# Shaping a nanobody against a Capnocytophaga TonB-dependent receptor

This site on a TonB-dependent receptor from Capnocytophaga poses a mixed chemical problem. Its strands display aromatic and aliphatic side chains beside charged arginines, so a binder must cover greasy surface without leaving polar groups unpartnered. The structures and outcomes here are all computed; no binding was measured.

Target: MFVQCKDVNARERDACFYDFFSQYIKQSILKSPYKELEGEATLLFSVEKDGSVALVRCVASSLYIRKEVQRTMDQFPKLIPAQQWGKPVRYFYRCRIRLN

Starting nanobody: EVQLLESGGGLVQPGGSLRLSCAASGRTSSILFMGWFRQAPGKGREFVATILVDVDYTYYGDSVKGRFTISRDNSKNTAYLQMNSLRAEDTAVYYCAASSSSRFTGESEDDYDYWGQGTQVTVSS

The two are predicted to dock like this:
């Protein structure tokens, strides 16, 4: 979970997370050699117990989008891990990103 | 509302195989992942396998890894569990489950919104 989303109520927390995640990916791609990529990607990724982020699967409309998503996820900063019963747990997230 | 219907259970000898099916009906377009759990007599439900529908990703409980395979047929909204090399400890009621959640552990009962009524698998010589 992003730090910016920790104080949002439970109903809005998912939307907050996906907004920040989508923006992070889009901003990272703007720094790539392929700055004007158009298309979409559906990502399955995990946030581990220690907060580290790992890309599990990426289904993208083009190879270049998939490569830039992979590069971004390889460099992704640690997040706040999900909690169950006061203990950190691994959580999977499915997220769809559109690039204009 | 989603309804799940399991089939394919039965009696089989150790070392044998069975294929379970789980047909989903109702508002099936909201389903993001499906899974199988099992409950042996006197025990709680144990995670068996899960499949994510749109990214073709699967994973398995340690006790069944290498012997069971989960798959899906999107045209029929049906998930399958191919169970090979069956053992006596695989005897249980097998439950199909489904979820529309975009975040999950995948292994917890709490991740799943919809449940089937179960199908009995008995492995006995």
């Amino acid at each position: 979970m992003f730090v910016q989303c920790k104080d949002v109520n439970a109903r809005e927390r998912d939307a907050c997370f996906y907004d920040f995640f989508s923006q992070y990916i889009k901003q990272s791609i703007l720094k790539s050699p392929y700055k004007e990529l158009e298309g979409e990607a559906t990502l399955l990724f995990s946030v581990e117990k220690d907060g580290s982020v790992a890309l599990v699967r990426c289904v993208a409309s083009s190879l270049y989008i998939r490569k830039e998503v992979q590069r971004t996820m390889d460099q992704f900063p640690k997040l706040i891990p999900a909690q169950q019963w006061g203990k950190p747990v691994r959580y999977f997230y499915r997220c769809r990103i559109r690039l204009n | 509302e989603v309804q799940l219907l399991e089939s394919g259970g039965g009696l089989v000898q150790p070392g044998g195989s069975l294929r379970l099916s789980c047909a989903a009906s109702g508002r099936t377009s909201s389903i993001l992942f499906m899974g199988w759990f099992r409950q042996a007599p006197g025990k709680g439900r144990e995670f068996v396998a899960t499949i994510l529908v749109d990214v073709d990703y699967t994973y398995y409980g340690d006790s069944v890894k290498g012997r069971f395979t989960i798959s899906r047929d999107n045209s029929k909204n049906t998930a399958y569990l191919q169970m090979n090399s069956l053992r006596a400890e695989d005897t249980a009621v097998y439950y199909c489950a489904a979820s529309s959640s975009s975040r999950f552990t995948g292994e917890s009962e709490d991740d799943y919104d919809y449940w089937g009524q179960g199908t009995q698998v008995t492995v006995s010589s």

Numbering is sequential along each chain, not by an antibody scheme, and residues belong to the binder unless marked as the target's. Initially, the CDR1 and CDR2 loops meet target Arg94, CDR2 covers target Leu44, and CDR3 runs along target Tyr91 to Arg94. Each mutant is compared with the baseline, the best design so far.

## Ser102 to Thr

Would you expect this substitution to destabilise the complex?

Result: No, it is likely stabilised, and this mutant becomes the baseline. In CDR3, Thr102 keeps serine's hydrogen bonds to target Tyr18 and the backbone of target Arg94. It also packs against that tyrosine, plausibly through its extra methyl group. Elsewhere, Val55 gains contact with target Thr42.

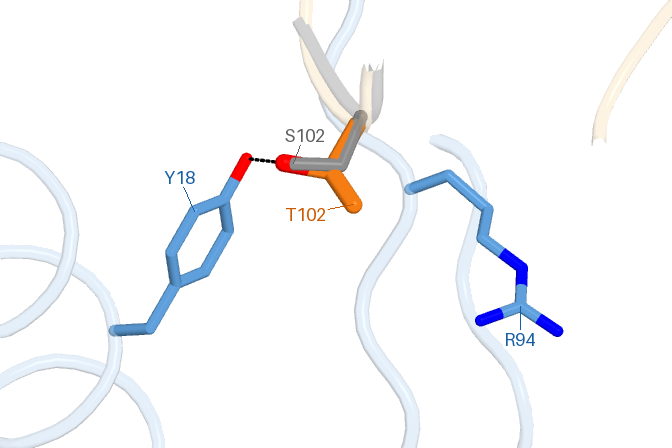
Ser102 to Thr beside target Tyr18 and Arg94, with the old side chain gray, the new one orange and target residues blue. Each close-up shows one of several predicted models, with close polar atoms joined by dashes; the text counts only contacts that most of the models share.

## Tyr57 to Trp, Arg103 to Ala

With these substitutions, would the complex be more or less stable?

Result: Much less stable, the model predicts, so the baseline stays. Tyr57 in CDR2 covered target Leu44, Val56 and Arg57. Arg103 in CDR3 lay against target Tyr91 and Tyr93 and formed a salt bridge with target Asp14. Alanine cannot form that bridge, but the mutant has no reliable pose, and neither change can be blamed alone.

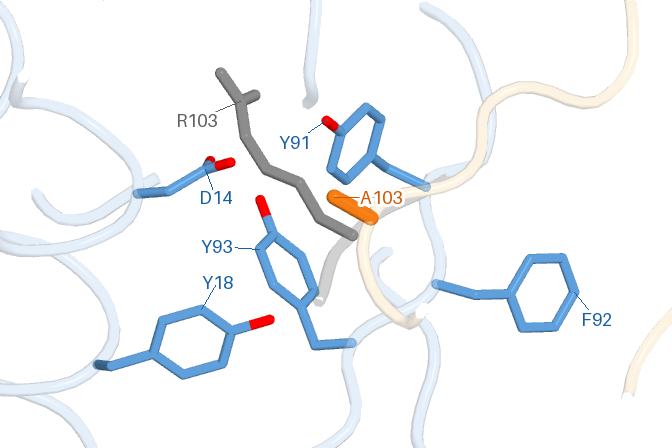
Arg103 to Ala beside target Asp14, Tyr91 and Tyr93.

## Leu32 to Tyr, Tyr57 to Trp, Phe104 to Tyr

How do these substitutions alter the interaction?

Result: The predicted interaction is greatly diminished, and the baseline holds. Leu32 in CDR1 rested on target Arg94, Tyr57 on the patch around target Leu44, and Phe104 in CDR3 on target Phe92. All three grow, but the model cannot place the mutant, so crowding is only a guess.

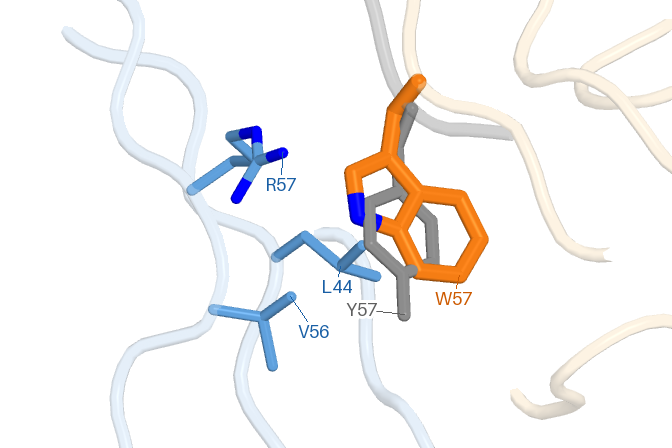
Tyr57 to Trp, overlaid on the earlier pose beside target Leu44, Val56 and Arg57.

## Val55 to Tyr, Arg103 to His

Would you expect this pair to destabilise the complex?

Result: Yes, it is likely much destabilised, and the pair is dropped. Val55 in CDR2 sat against target Thr42, Leu44 and Val59. Tyrosine may be too bulky there, while mostly neutral histidine is a poor salt-bridge partner for target Asp14. No dependable pose emerges to test either idea.

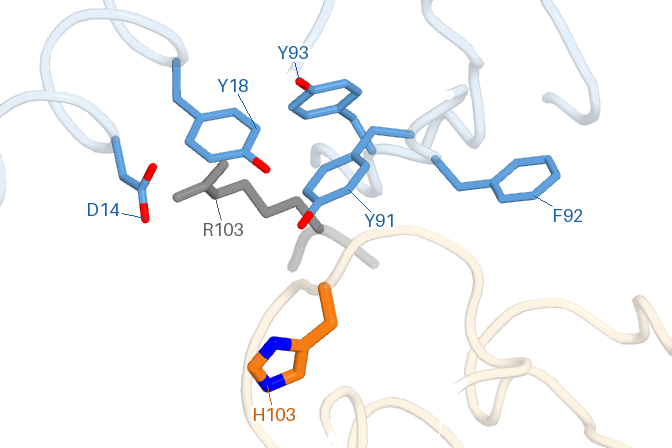
Arg103 to His, overlaid on the earlier pose beside target Asp14, Tyr91 and Tyr93.

## Val55 to Gln, Arg103 to Ala, Thr105 to Ile

If these went into the binder, would the complex be more or less stable?

Result: Far less stable in the prediction, so none is kept. Glutamine brings a polar amide to the patch around target Leu44, alanine removes the charge facing target Asp14, and isoleucine replaces a threonine that touched target Tyr91. The binder's placement is uncertain, as is the cause.

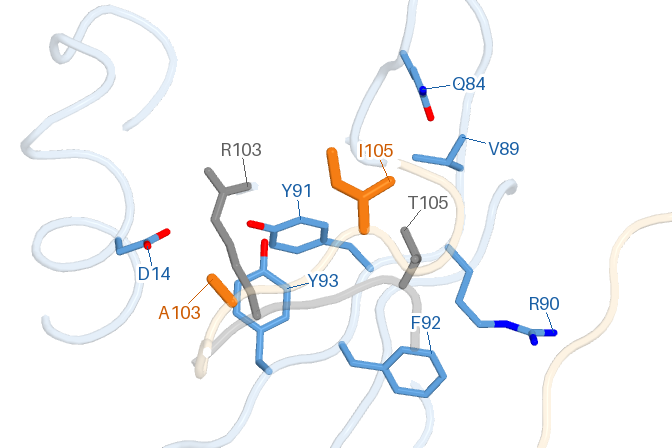
Arg103 to Ala and Thr105 to Ile near target Asp14, Tyr91 and Tyr93.

## Asp54 to Glu

How does this substitution alter the interaction?

Result: The modelled interaction is diminished, and the baseline stands. Both acids form a salt bridge from CDR2 to target Arg94, and the longer glutamate also reaches target Thr42. These contacts do not explain the decline.

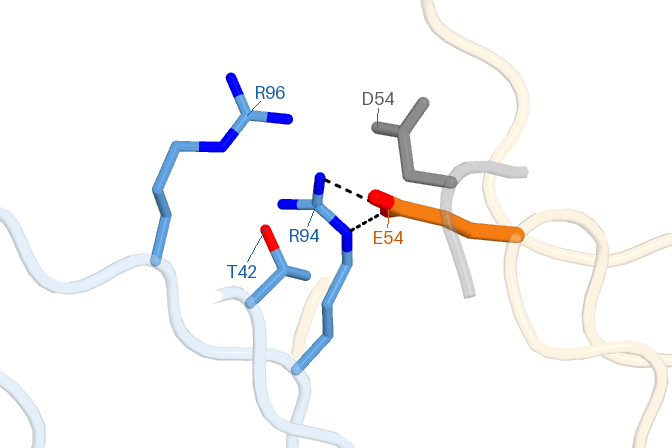
Asp54 to Glu beside target Thr42, Arg94 and Arg96.

## Leu52 to Ile, Asp56 to Trp, Phe104 to Tyr

Would you expect these substitutions to destabilise the complex?

Result: Yes, a large loss is predicted, and they are discarded. Leu52 touched target Leu44, Asp56 grazed target Arg57, and Phe104 lay against target Phe92. No convincing pose remains. Both mutants containing Tyr104 fare badly, though neither isolates its added hydroxyl.

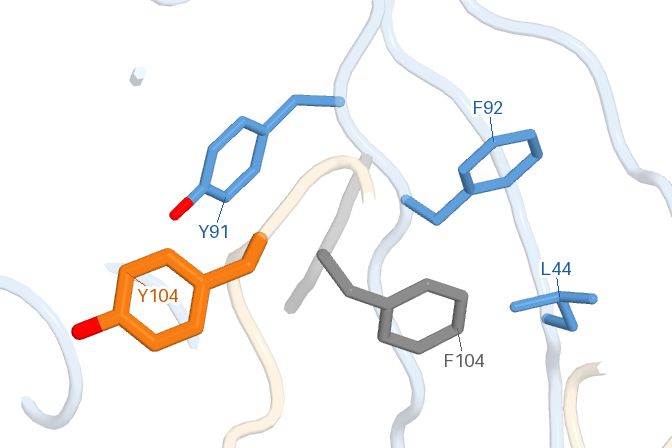
Phe104 to Tyr beside target Leu44, Tyr91 and Phe92.

## Asp56 to Asn, Thr102 to Val

With this pair, would the complex be more or less stable?

Result: Likely much less stable, leaving the baseline unchanged. Valine resembles threonine in shape but has no hydroxyl to offer target Tyr18. That may matter, but the pose is unresolved, and Asn56 also removes a charge near target Arg57.

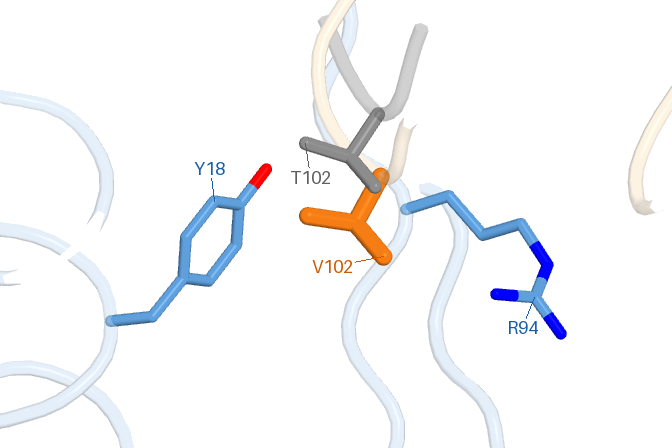
Thr102 to Val beside target Tyr18 and Arg94.

## Phe104 to Glu

What does this substitution do to the interaction?

Result: The computed interaction is sharply diminished, so Phe104 stays. Its ring packed against target Phe92 while their backbones shared a hydrogen bond. With glutamate the model finds no trustworthy pose, suggesting that a charge cannot replace this aromatic contact.

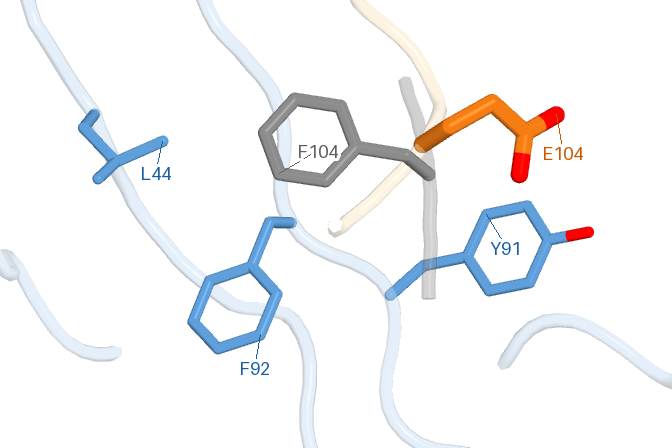
Phe104 to Glu, overlaid on the earlier pose beside target Leu44 and Phe92.

## Val55 to Leu, Tyr57 to Trp

Would you expect this pair to destabilise the complex?

Result: No, it is likely stabilised, and both join the baseline. Each keeps its predecessor's contacts, while Leu55 adds target Arg57 and Trp57 adds target Phe92. Broader hydrophobic coverage probably helps, though the credit cannot be divided. Trp57 is evidently acceptable here, despite its presence in earlier poor mutants.

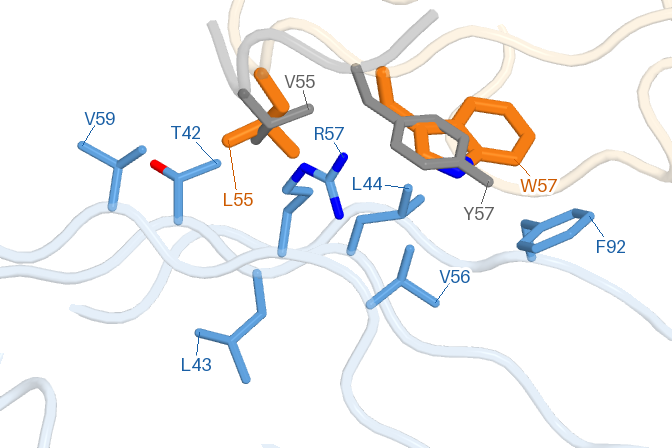
Val55 to Leu and Tyr57 to Trp near target Leu44, Arg57 and Phe92.

## Leu32 to Asn, Asp54 to Glu, Arg103 to Ala

If these went into the binder, would the complex be more or less stable?

Result: More stable, by prediction, and all three carry forward. Asn32 hydrogen-bonds to target Arg94, where leucine only packed. Glu54 forms salt bridges with target Arg94 and Arg96 and a hydrogen bond with target Thr42. Ala103 gives up target Asp14 but still touches target Tyr91 and Tyr93, and its backbone now hydrogen-bonds to the former. Phe104 loses contact with target Leu44.

The richer polar network may outweigh the losses. Since Glu54 alone fared worse, its value seems to depend on its neighbours.

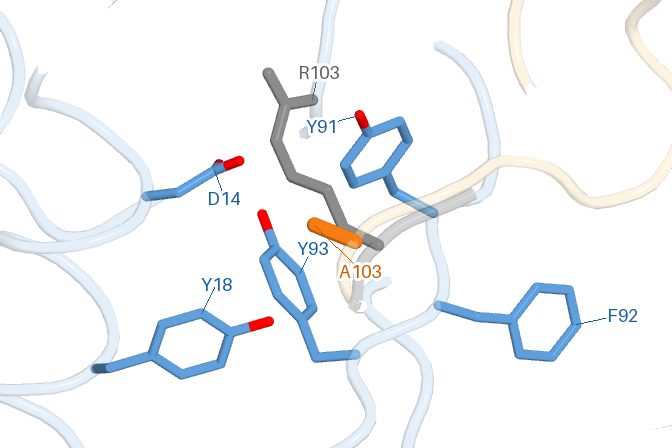
Arg103 to Ala near target Asp14, Tyr91 and Tyr93.

## Asp56 to Tyr, Tyr59 to Leu, Phe104 to Leu

How do these substitutions alter the interaction?

Result: It is predicted to be greatly diminished, and the baseline holds. Asp56 made a backbone hydrogen bond to target Arg57, Tyr59 brushed target Arg90, and Phe104 met target Phe92. Losing the Phe104 ring is a plausible cause, but there is no reliable pose to inspect.

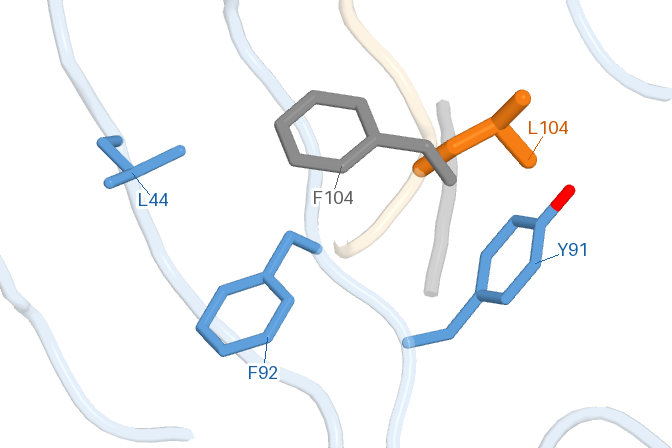
Phe104 to Leu, overlaid on the earlier pose beside target Leu44 and Phe92.

## Leu55 to Pro, Phe104 to Lys, Ser108 to Arg

Would you expect these substitutions to destabilise the complex?

Result: Yes, it is likely severely destabilised, so none is kept. Proline could distort CDR2 where leucine covered target Thr42, Leu44, Arg57 and Val59. Lysine brings charge toward target Phe92, and arginine replaces a serine that skimmed target Gln84. Without a settled pose, their roles remain conjecture.

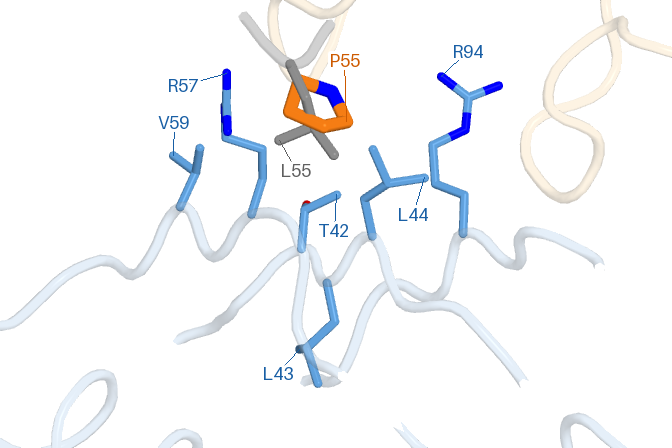
Leu55 to Pro beside target Thr42, Leu44, Arg57 and Val59.

## Ser100 to Thr

With this substitution, would the complex be more or less stable?

Result: About equally stable in the model, so Ser100 stays. Neither residue makes lasting target contact from this CDR3 position, which probably explains the indifference.

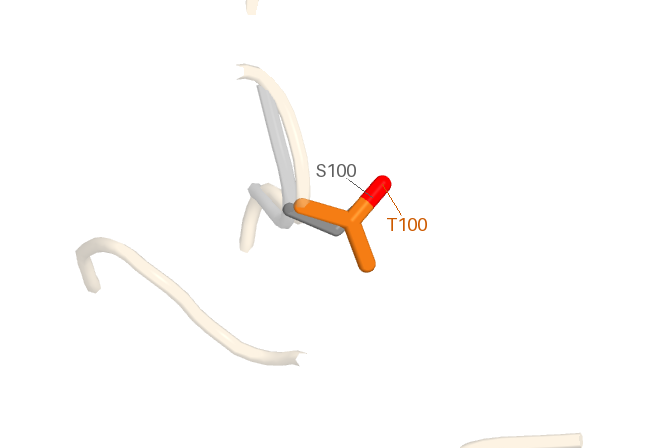
Ser100 to Thr, with no target residue close enough to draw.

## Phe104 to Leu

How does this substitution alone alter the interaction?

Result: The predicted interaction is greatly diminished, and Phe104 is retained. Leucine preserves the backbone hydrogen bond with target Phe92 but loses the packing against it. Hydrophobicity alone appears insufficient without the ring's reach and flat face.

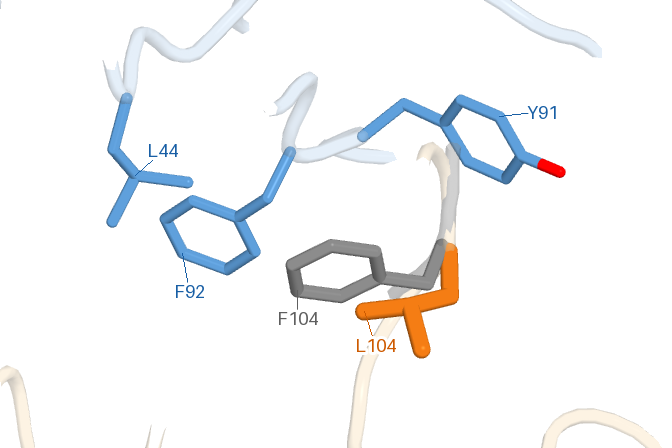
Phe104 to Leu beside target Leu44, Tyr91 and Phe92.

## Phe33 to Leu, Glu107 to Tyr

Would you expect this pair to destabilise the complex?

Result: No, it is likely stabilised, and both are kept. Position 33 in CDR1 makes no steady target contact before or after. Tyr107 in CDR3 grazes target Gln84 and Val89, where glutamate had no lasting contact. Phe104 regains target Leu44, while Trp57 loses target Val56 and Arg57. The loops may settle differently, but the contacts give no clear explanation.

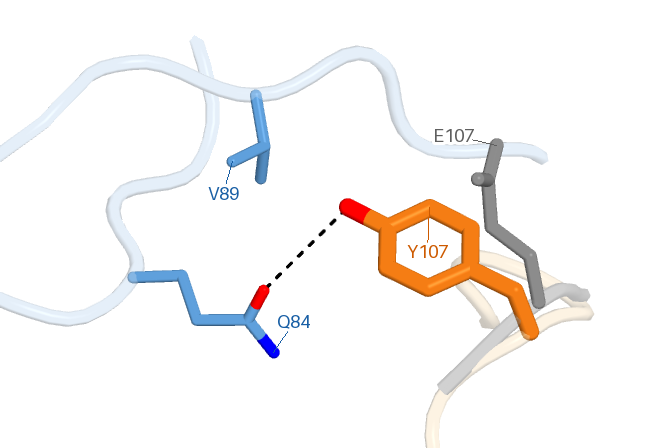
Glu107 to Tyr beside target Gln84 and Val89.

## What this target wants

The best design carries Leu32 to Asn, Phe33 to Leu, Asp54 to Glu, Val55 to Leu, Tyr57 to Trp, Ser102 to Thr, Arg103 to Ala and Glu107 to Tyr. It is predicted to be far better than the start, with a confidently modelled interface.

Final nanobody: EVQLLESGGGLVQPGGSLRLSCAASGRTSSINLMGWFRQAPGKGREFVATILVELDWTYYGDSVKGRFTISRDNSKNTAYLQMNSLRAEDTAVYYCAASSSTAFTGYSEDDYDYWGQGTQVTVSS

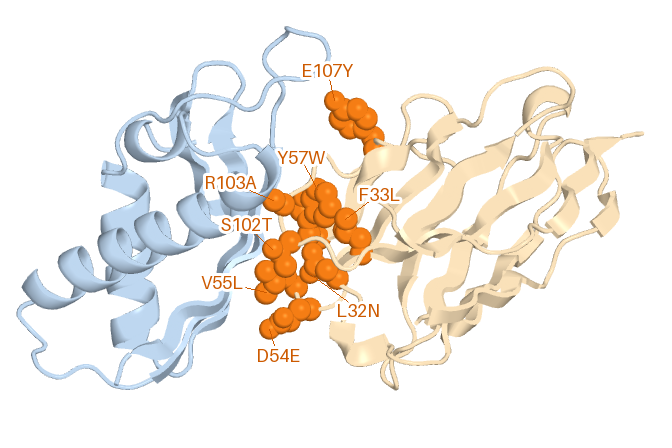
The final complex, with the target pale blue, the binder pale orange and substituted side chains as orange spheres.

The predictions favor a CDR3 whose backbone pairs with target Phe92 and Arg94, with phenylalanine at 104 and threonine at 102 offering a hydroxyl to target Tyr18. Small residues at 103 and 105 can cover target Tyr91, and the salt bridge to target Asp14 is dispensable in this setting.

They also favor hydrophobic Leu52, Leu55 and Trp57 around target Leu44, bordered by Asn32 and Glu54 as polar partners for target Arg94, with the acid also reaching target Arg96.

Above all, they argue against leucine or glutamate at 104. Tyrosine or lysine there, valine at 102, and tyrosine, glutamine or proline at 55 are suspect, though tested only in combination. Glu54, Trp57 and Ala103 each appear in both better and worse mutants, so judge them together with their neighbours.